User: The target is a Knr4/Smi1-like domain-containing protein from Actinomycetes.

Target sequence: MPPDEWIDLLGAPERRPDPVDWDAVRARVGTALPSDYVHLAEAYPPLVVGGYVRILHPTARAAFMNWMAQAPKIMRALRRQPGLRVHPDEPGLLPWGTTLNGDHCLWYTTGAPDEWTVVITDLRQSWSYRGNFSSFVRKFLTGEIRCPVFPDDVPGGSKPFQEP

Starting nanobody, numbered sequentially: EVQLVESGGGVVQPGGSLRLSCAASGFLFLLYGMSWVRQAPGKGPEWVSSITPIEGTPYYADSVKGRFTISRDNSKNTLYLQMNSLRPEDTALYYCAREDVRGRILSDKSSQGTLVTVSS

This is the structural model for those sequences.
């Protein structure tokens, strides 16, 4: 998603995010991440969108928003399910976010990073979205899609929360 | 608890059709590959067909290609096997199973199977 489309969707960034060392992220995870997520993380601090979805950020100041802190914890929880495909399995589940109710927001890593699709799960039910990260965020916020794992009253709020 | 409940078997004449169902509960069905396996009387188990998680890419044993169609409905947690042009050698107990990350069958003890008999 181009940067001007993010501004139309989310409003202006309230500060510059702390810089991300993408080489260090790639070295730790063993893969590049989708370019639309990378562009968002370079332009915005950690976000909560629709009053519900936390988009984790590699340099977030709070641990519960920090991708480096949260992704390994989420993957450990997913691996407790016998035979579940979790990154670095190919394809596998790789986290990008959480929700206020503790739902996991994940990539399904089929093909190149820009081809990855979205899976949402609360570990009781799962839902897949046949599209990339940025299109999921846009369609969630505009109401074009409705994730059955989420409560009926989201998205809420007109302005995303940005980590100060 | 993981549960897999098969249905749709019966007695049909050669050339006939049947549609098998496998109702799944107790696990995140969307996120697992699934298989149909059959076991004829006095023989060992034989892999029939598999389908990948999420994308639903099907795979078939050579003996059933072109006659059987595997599918899944992730919203209903249900796996299907459409069997057309049935032959007497398709007579077997059919059961579904979850696959692990390497495509091997996970042993789920709640699977009882559904019997298919093809005879004139």
């Amino acid at each position: 998603m181009p940067p001007d489309e993010w501004i139309d969707l989310l409003g202006a960034p309230e500060r510059r995010p702390d810089p991300v060392d993408w080489d260090a992220v790639r070295a730790r995870v063993g893969t590049a991440l989708p370019s639309d997520y990378v562009h968002l993380a370079e332009a915005y601090p950690p976000l909560v969108v629709g009053g519900y979805v936390r988009i984790l950020h590699p340099t977030a100041r709070a641990a519960f928003m920090n991708w480096m802190a949260q992704a390994p914890k989420i993957m450990r929880a997913l691996r407790r399910q016998p035979g579940l495909r979790v990154h670095p399995d190919e394809p596998g589940l790789l986290p990008w976010g959480t929700t206020l109710n503790g739902d996991h927001c994940l990539w399904y890593t089929t093909g190149a990073p820009d081809e990855w699709t979205v899976v949402i799960t609360d570990l009781r039910q799962s839902w897949s979205y046949r599209g990339n990260f940025s299109s999921f965020v846009r369609k969630f916020l505009t109401g074009e899609i409705r994730c059955p794992v989420f409560p009926d009253d989201v998205p809420g709020g007109s302005k995303p929360f940005q980590e100060p | 608890e993981v549960q897999l409940v098969e249905s749709g078997g019966g007695v049909v004449q050669p050339g006939g059709s049947l549609r098998l169902s496998c109702a799944a509960s107790g696990f995140l069905f969307l996120l697992y590959g699934m298989s149909w396996v059959r076991q004829a009387p006095g023989k060992g188990p034989e892999w029939v067909s598999s389908i990948t998680p999420i994308e639903g890419t099907p795979y078939y044993a050579d003996s059933v290609k072109g006659r059987f169609t595997i599918s899944r409905d992730n919203s209903k947690n249900t796996l299907y096997l459409q069997m057309n042009s049935l032959r007497p050698e398709d007579t077997a107990l059919y059961y579904c199973a979850r696959e692990d990350v390497r495509g091997r069958i996970l042993s789920d003890k709640s699977s009882q199977g559904t019997l298919v008999t093809v005879s004139s």

Every structure and outcome here is computed, and none is measured. What does Y32V do to the binder?

Expert: Predicted affinity increases. Tyr32 lies against the target's Pro82, Gly83 and Leu84 and hydrogen-bonds to the Pro82 backbone, while valine only grazes them. That loop may prefer a small neighbour, even at the cost of a hydrogen bond. Binder Leu28 also gains contact with target Leu84. The swap is kept.

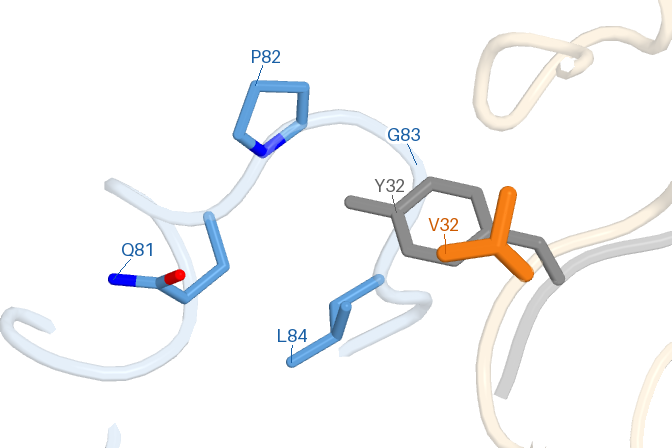
Y32V beside target Gln81 to Leu84, with the old side chain gray, the new one orange and target residues blue. The close-ups each come from a single predicted structure, whose polar contacts are dashed; only those that persist from model to model count as bonds in the text.

User: What about L30W on that design?

Expert: Computed binding goes down sharply. Leu30 rests on the target's strand residues Ser126 and Trp127, and with tryptophan the binder has no reliable placement. The indole may be too bulky there.

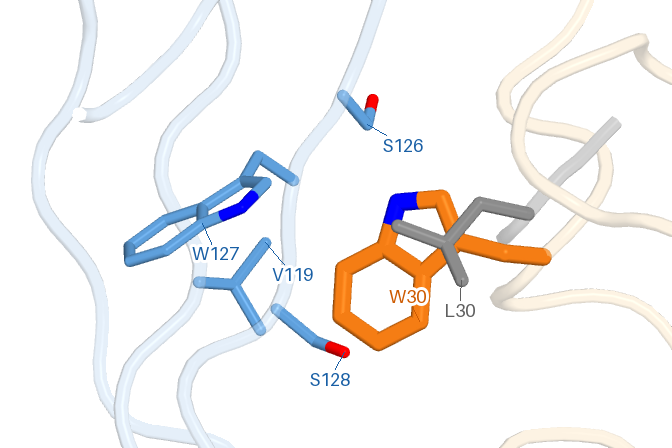
L30W near target Val119, Ser126, Trp127 and Ser128.

User: And E55R with V101L?

Expert: This mutant is predicted to bind far worse. Beforehand, Glu55 hydrogen-bonds to target Tyr108, and Val101 touches target Gly83 and Arg85. The new complex is too uncertain to read, so neither swap can be blamed alone.

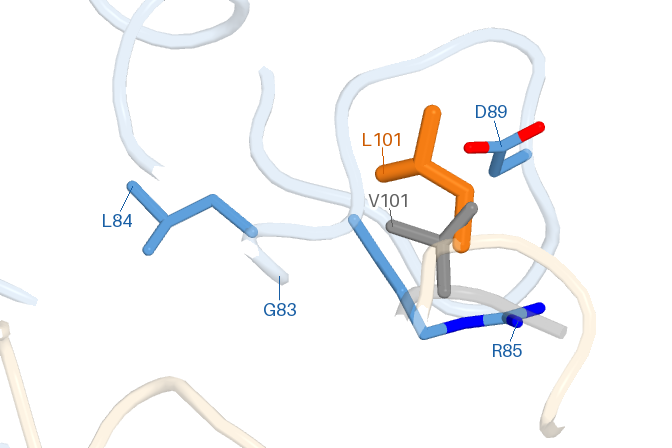
V101L near target Gly83, Leu84, Arg85 and Asp89.

User: How does V101R fare with L106I?

Expert: The pair is predicted to boost binding. Arg101 gives up valine's backbone hydrogen bond to target Arg85, but still leans on that residue and adds a salt bridge to target Asp89. Binder Pro53 now meets Arg85 too, while Ile106 loses leucine's faint touch on target Pro82. The salt bridge is a plausible cause, though this mutant does not isolate it. Both swaps carry forward.

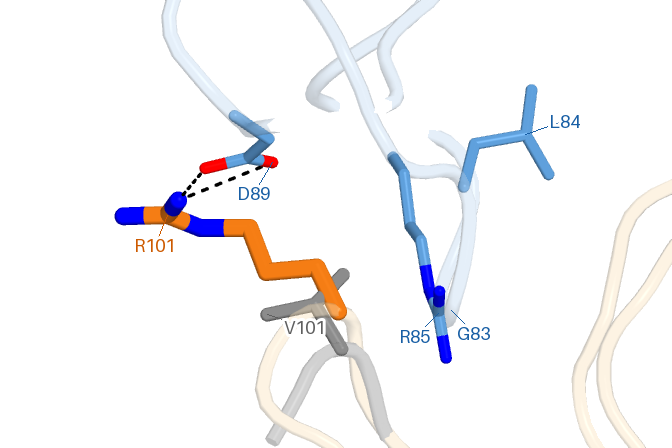
V101R with target Gly83, Leu84, Arg85 and Asp89.

User: What happens with L31F, P53D, D100A and R101K?

Expert: Predicted affinity decreases greatly, and the binder's position becomes uncertain. The swaps alter Leu31, which sits against target Leu84 and Ser126, along with two partners of target Arg85 and a marginal contact with target Gly83. Their effects cannot be separated.

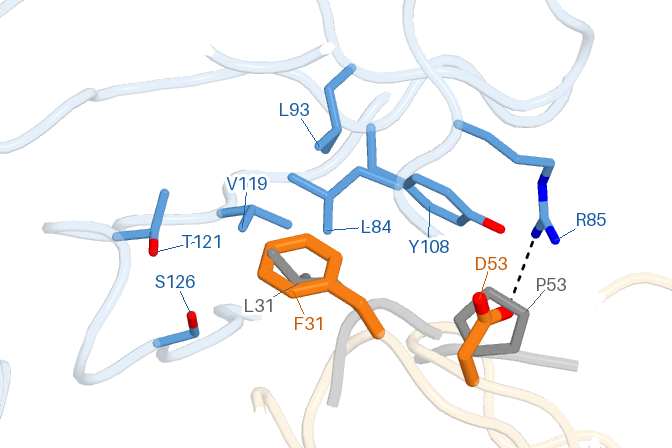
L31F and P53D among target residues including Leu84, Arg85, Tyr108 and Ser126.

User: And R102F alone?

Expert: Computed binding is essentially unchanged. Neither arginine nor phenylalanine holds a lasting contact with the target, which may be why such different side chains are tolerated. The swap is not adopted.

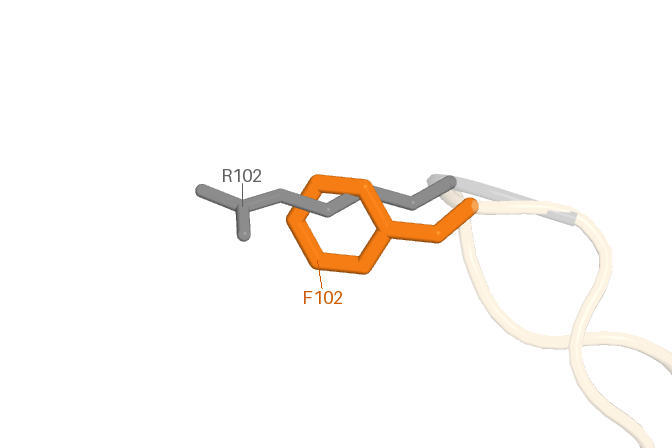
R102F, with no target residue close enough to draw.

User: What does V32F do?

Expert: It is predicted to diminish binding severely. Val32 now contacts only target Gly83, whereas phenylalanine also reaches Pro82 and Leu84, and binder Arg101 gains a backbone hydrogen bond to target Arg85. However, binder Leu28 and Glu55 lose their packing against target Leu84 and Tyr108, respectively. The ring may nudge the rest of the interface out of place, so Val32 stays.

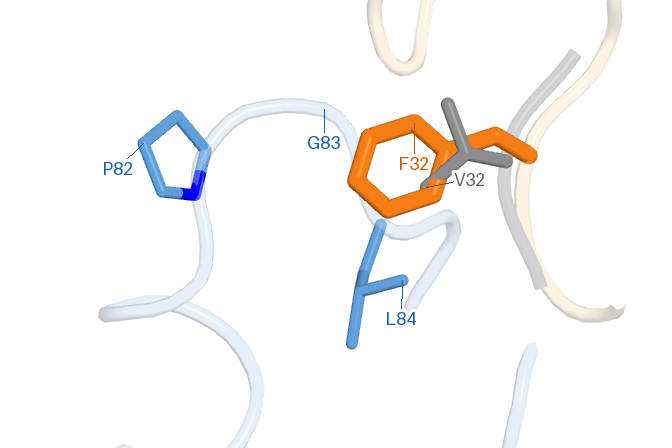
V32F beside target Pro82, Gly83 and Leu84.

User: How about L31W with V32Y?

Expert: Computed binding goes far down, with no dependable model of the complex. Large rings replace Leu31 and Val32 next to the target's Leu84 and Gly83, so crowding is a reasonable guess.

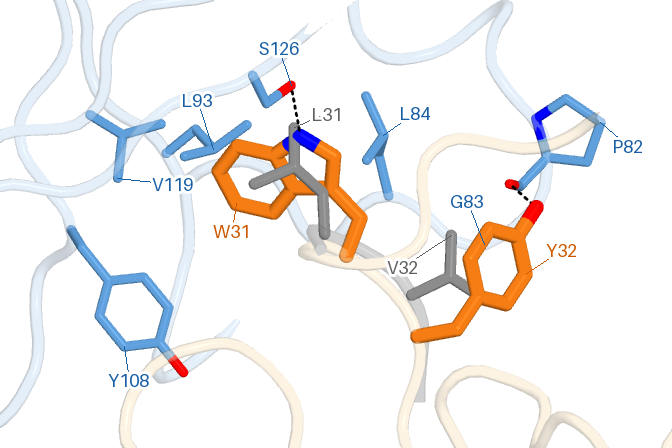
L31W and V32Y near target Pro82, Gly83, Leu84 and Ser126.

User: And L30I with L31F?

Expert: Predicted affinity decreases steeply. Together the two leucines cover target Leu84, Ser126 and Trp127, and the mutant settles into no clear arrangement. Both replacements are hydrophobic, which suggests that shape matters on this patch.

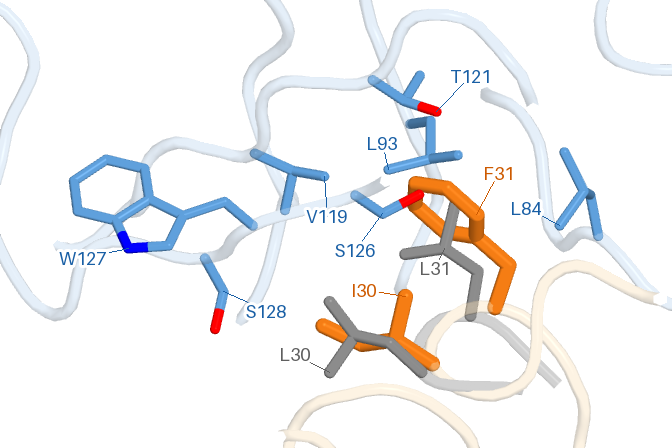
L30I and L31F near target Leu84, Ser126, Trp127 and Ser128.

User: What comes of L31W, P53F, E55S and R101E?

Expert: The mutant is predicted to bind much worse. The original residues meet target Leu84, Arg85, Tyr108 and Asp89, among others, and their replacements cannot be placed with confidence. Glu101 could repel Asp89, but the added rings or the shortened residue 55 could also contribute.

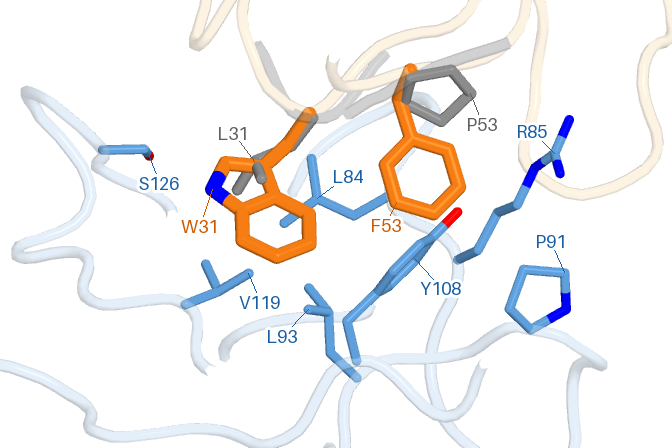
L31W and P53F laid onto the earlier design's pose, near target Leu84, Arg85, Pro91 and Tyr108.

User: And T52Q, P53L, E55V and R101E?

Expert: Again computed binding goes down heavily, leaving no trustworthy geometry. Val55 cannot make glutamate's side-chain hydrogen bond to target Tyr108, and Glu101 reverses the charge facing target Asp89. The other swaps border target Arg85, so no single cause stands out.

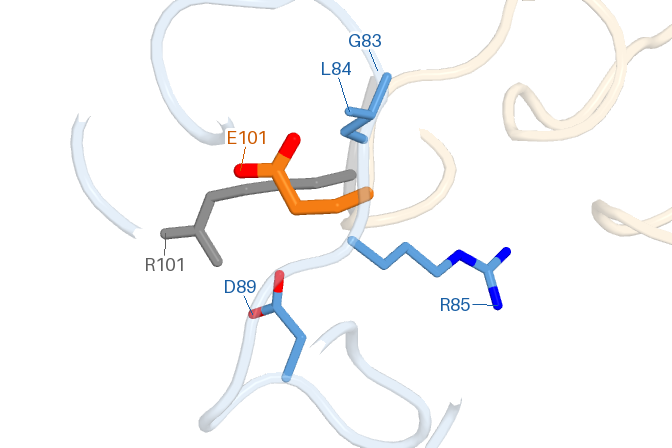
R101E laid onto the earlier design's pose, near target Gly83, Leu84, Arg85 and Asp89.

User: What is the effect of R98A?

Expert: Predicted affinity holds about level. Arg98 only brushes target Pro82, and alanine has no stable contact. Binder Val2 and Phe27 pick up Pro82, and binder Leu31 reaches target Val119, without a net benefit. The best design so far keeps Arg98.

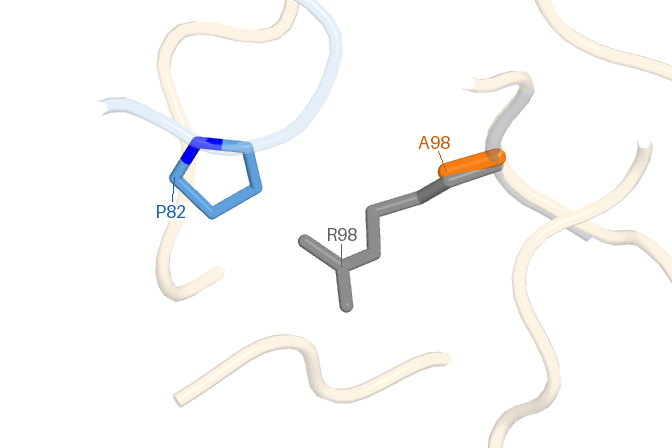
R98A beside target Pro82.

User: What about L30F, L31F, V32F and S107T?

Expert: Together they are predicted to diminish binding greatly, and no convincing complex emerges. Three adjacent rings replace the aliphatic side chains facing target Gly83, Leu84, Ser126 and Trp127, while Ser107 has no regular partner to lose. V32F is damaging alone and might be enough to explain this.

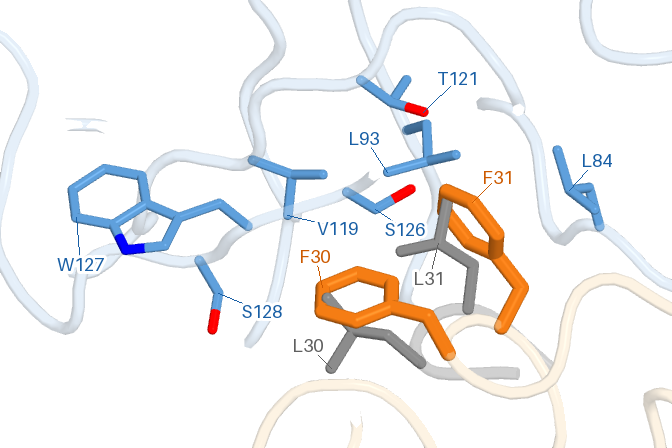
L30F and L31F near target Leu84, Val119, Ser126 and Trp127.

User: And L28F, V32Y, E55R and R101K?

Expert: This mutant is also predicted to bind far worse. Leu28 normally nestles against target Leu84 and the loop from Leu123 to Gln125, and the other swaps alter partners of target Gly83, Tyr108 and Asp89. The new contacts are unresolved, though the return of a ring at position 32 is one suspect.

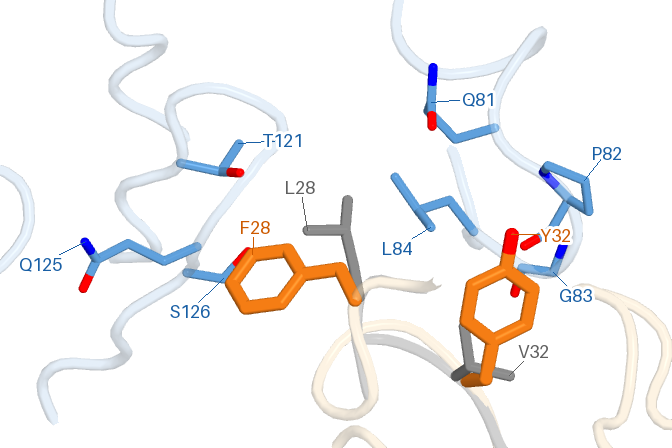
L28F and V32Y laid onto the earlier design's pose, near target Pro82, Gly83, Leu84 and Gln125.

User: How does R101I compare with the best design so far?

Expert: Predicted affinity decreases. Isoleucine behaves like the starting valine, touching target Gly83 and Arg85 and making the backbone hydrogen bond. The salt bridge to target Asp89 disappears, as does binder Pro53's contact with Arg85. Since Ile106 is still present, this supports crediting arginine for the earlier gain.

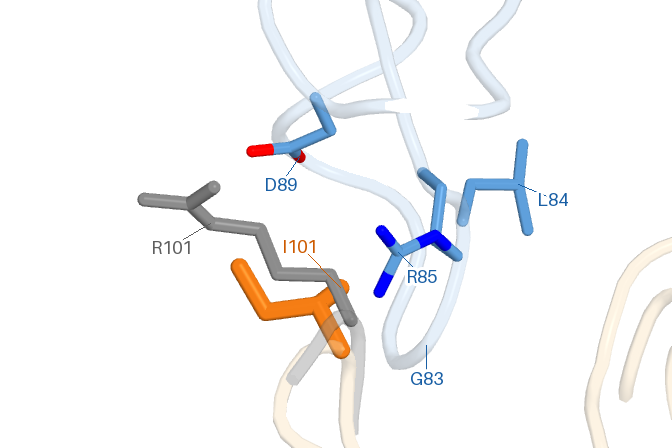
R101I near target Gly83, Leu84, Arg85 and Asp89.

User: And R101N?

Expert: Computed binding stays about the same. Asparagine remains against target Arg85 and replaces the salt bridge with a hydrogen bond to target Asp89. A polar partner for Asp89 therefore seems sufficient, even without a positive charge. Arg101 is retained.

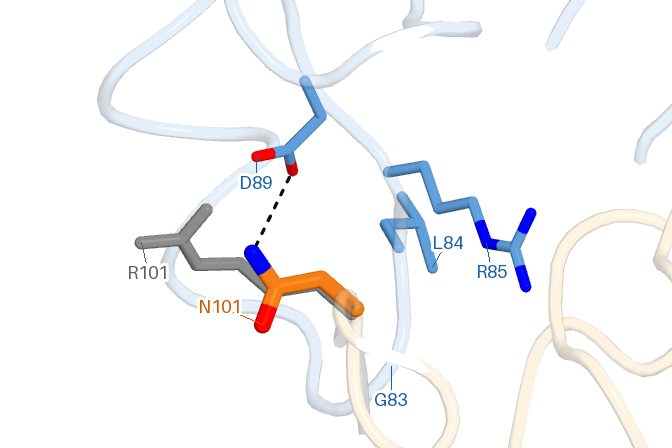
R101N near target Gly83, Leu84, Arg85 and Asp89.

User: What do T52S, T57K, R102F and I105P do together?

Expert: The mutant is predicted to bind better, and all four swaps are kept. None of the new residues touches the target consistently. Thr52's light contact with target Arg85 goes, and binder Leu28 leaves target Gln125. The contacts do not explain the gain.

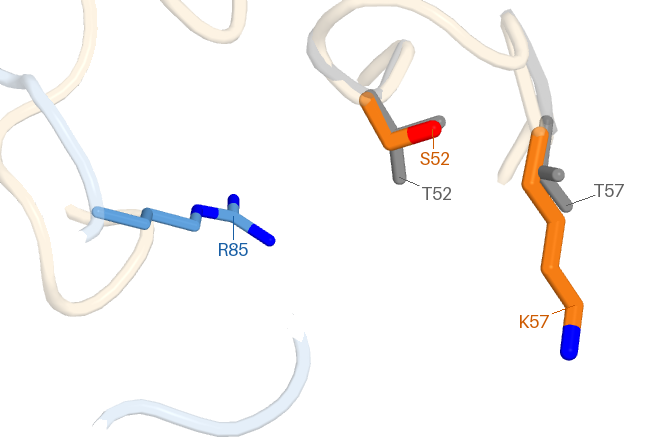
T52S and T57K with target Arg85.

User: How about L28H with L31I?

Expert: Predicted affinity decreases sharply. His28 stays against target Leu123 and Arg124 and adds hydrogen bonds to target Gln81 and the Leu123 backbone, but loses leucine's contact with target Leu84. Ile31 keeps target Leu84 and Ser126 but no longer reaches Thr121, and binder Pro53 parts from target Arg85. The new hydrogen bonds apparently do not make up for the lost packing, and neither swap is kept.

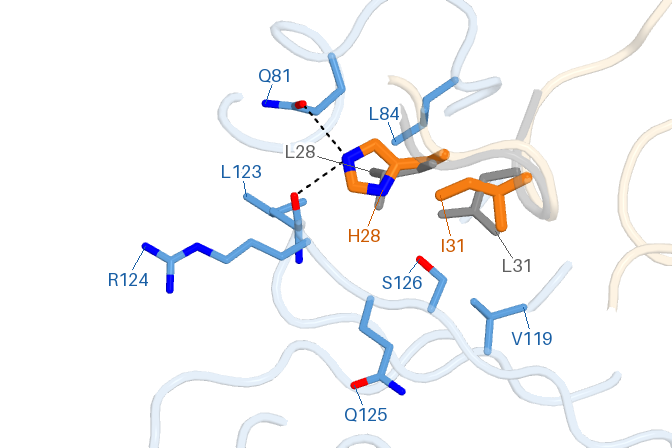
L28H and L31I near target Gln81, Leu84, Leu123, Arg124 and Ser126.

User: Which design comes out best overall?

Expert: The one carrying Y32V, T52S, T57K, V101R, R102F, I105P and L106I. It is predicted to bind far better than the start, with a confidently modelled interface.

Its sequence: EVQLVESGGGVVQPGGSLRLSCAASGFLFLLVGMSWVRQAPGKGPEWVSSISPIEGKPYYADSVKGRFTISRDNSKNTLYLQMNSLRPEDTALYYCAREDRFGRPISDKSSQGTLVTVSS

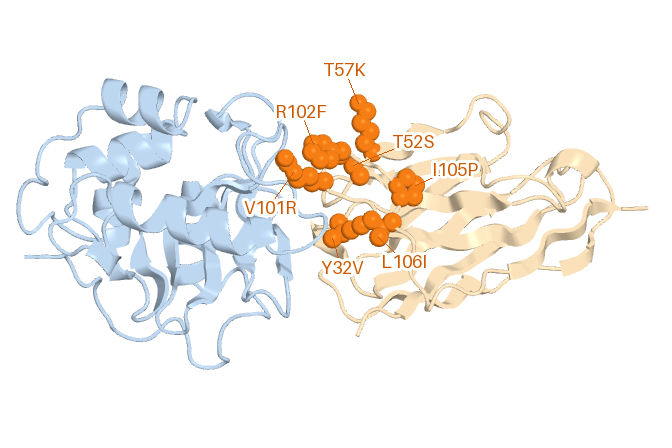
The whole final complex, with the target pale blue, the binder pale orange and side chains that differ from the start as orange spheres.

User: So what does this target want from a binder?

Expert: The predictions favor leucines at binder positions 28, 30 and 31, covering target Leu84 and parts of the stretch from Thr121 to Trp127, with a compact valine at 32 beside target Gly83. Binder Ile54 and Glu55 lie against target Tyr108. Target Arg85 is held by binder Pro53 and Arg101 and by a salt bridge from binder Glu99. Position 101 does best with a polar side chain that reaches target Asp89, such as arginine or asparagine.

They disfavor aromatic rings at 32, tryptophan at 30 and a purely hydrophobic residue at 101. Mutants that replace Leu28, Leu31, Pro53 or Glu55, or put glutamate or lysine at 101, also fare badly, but each carries several swaps, so those warnings are less certain.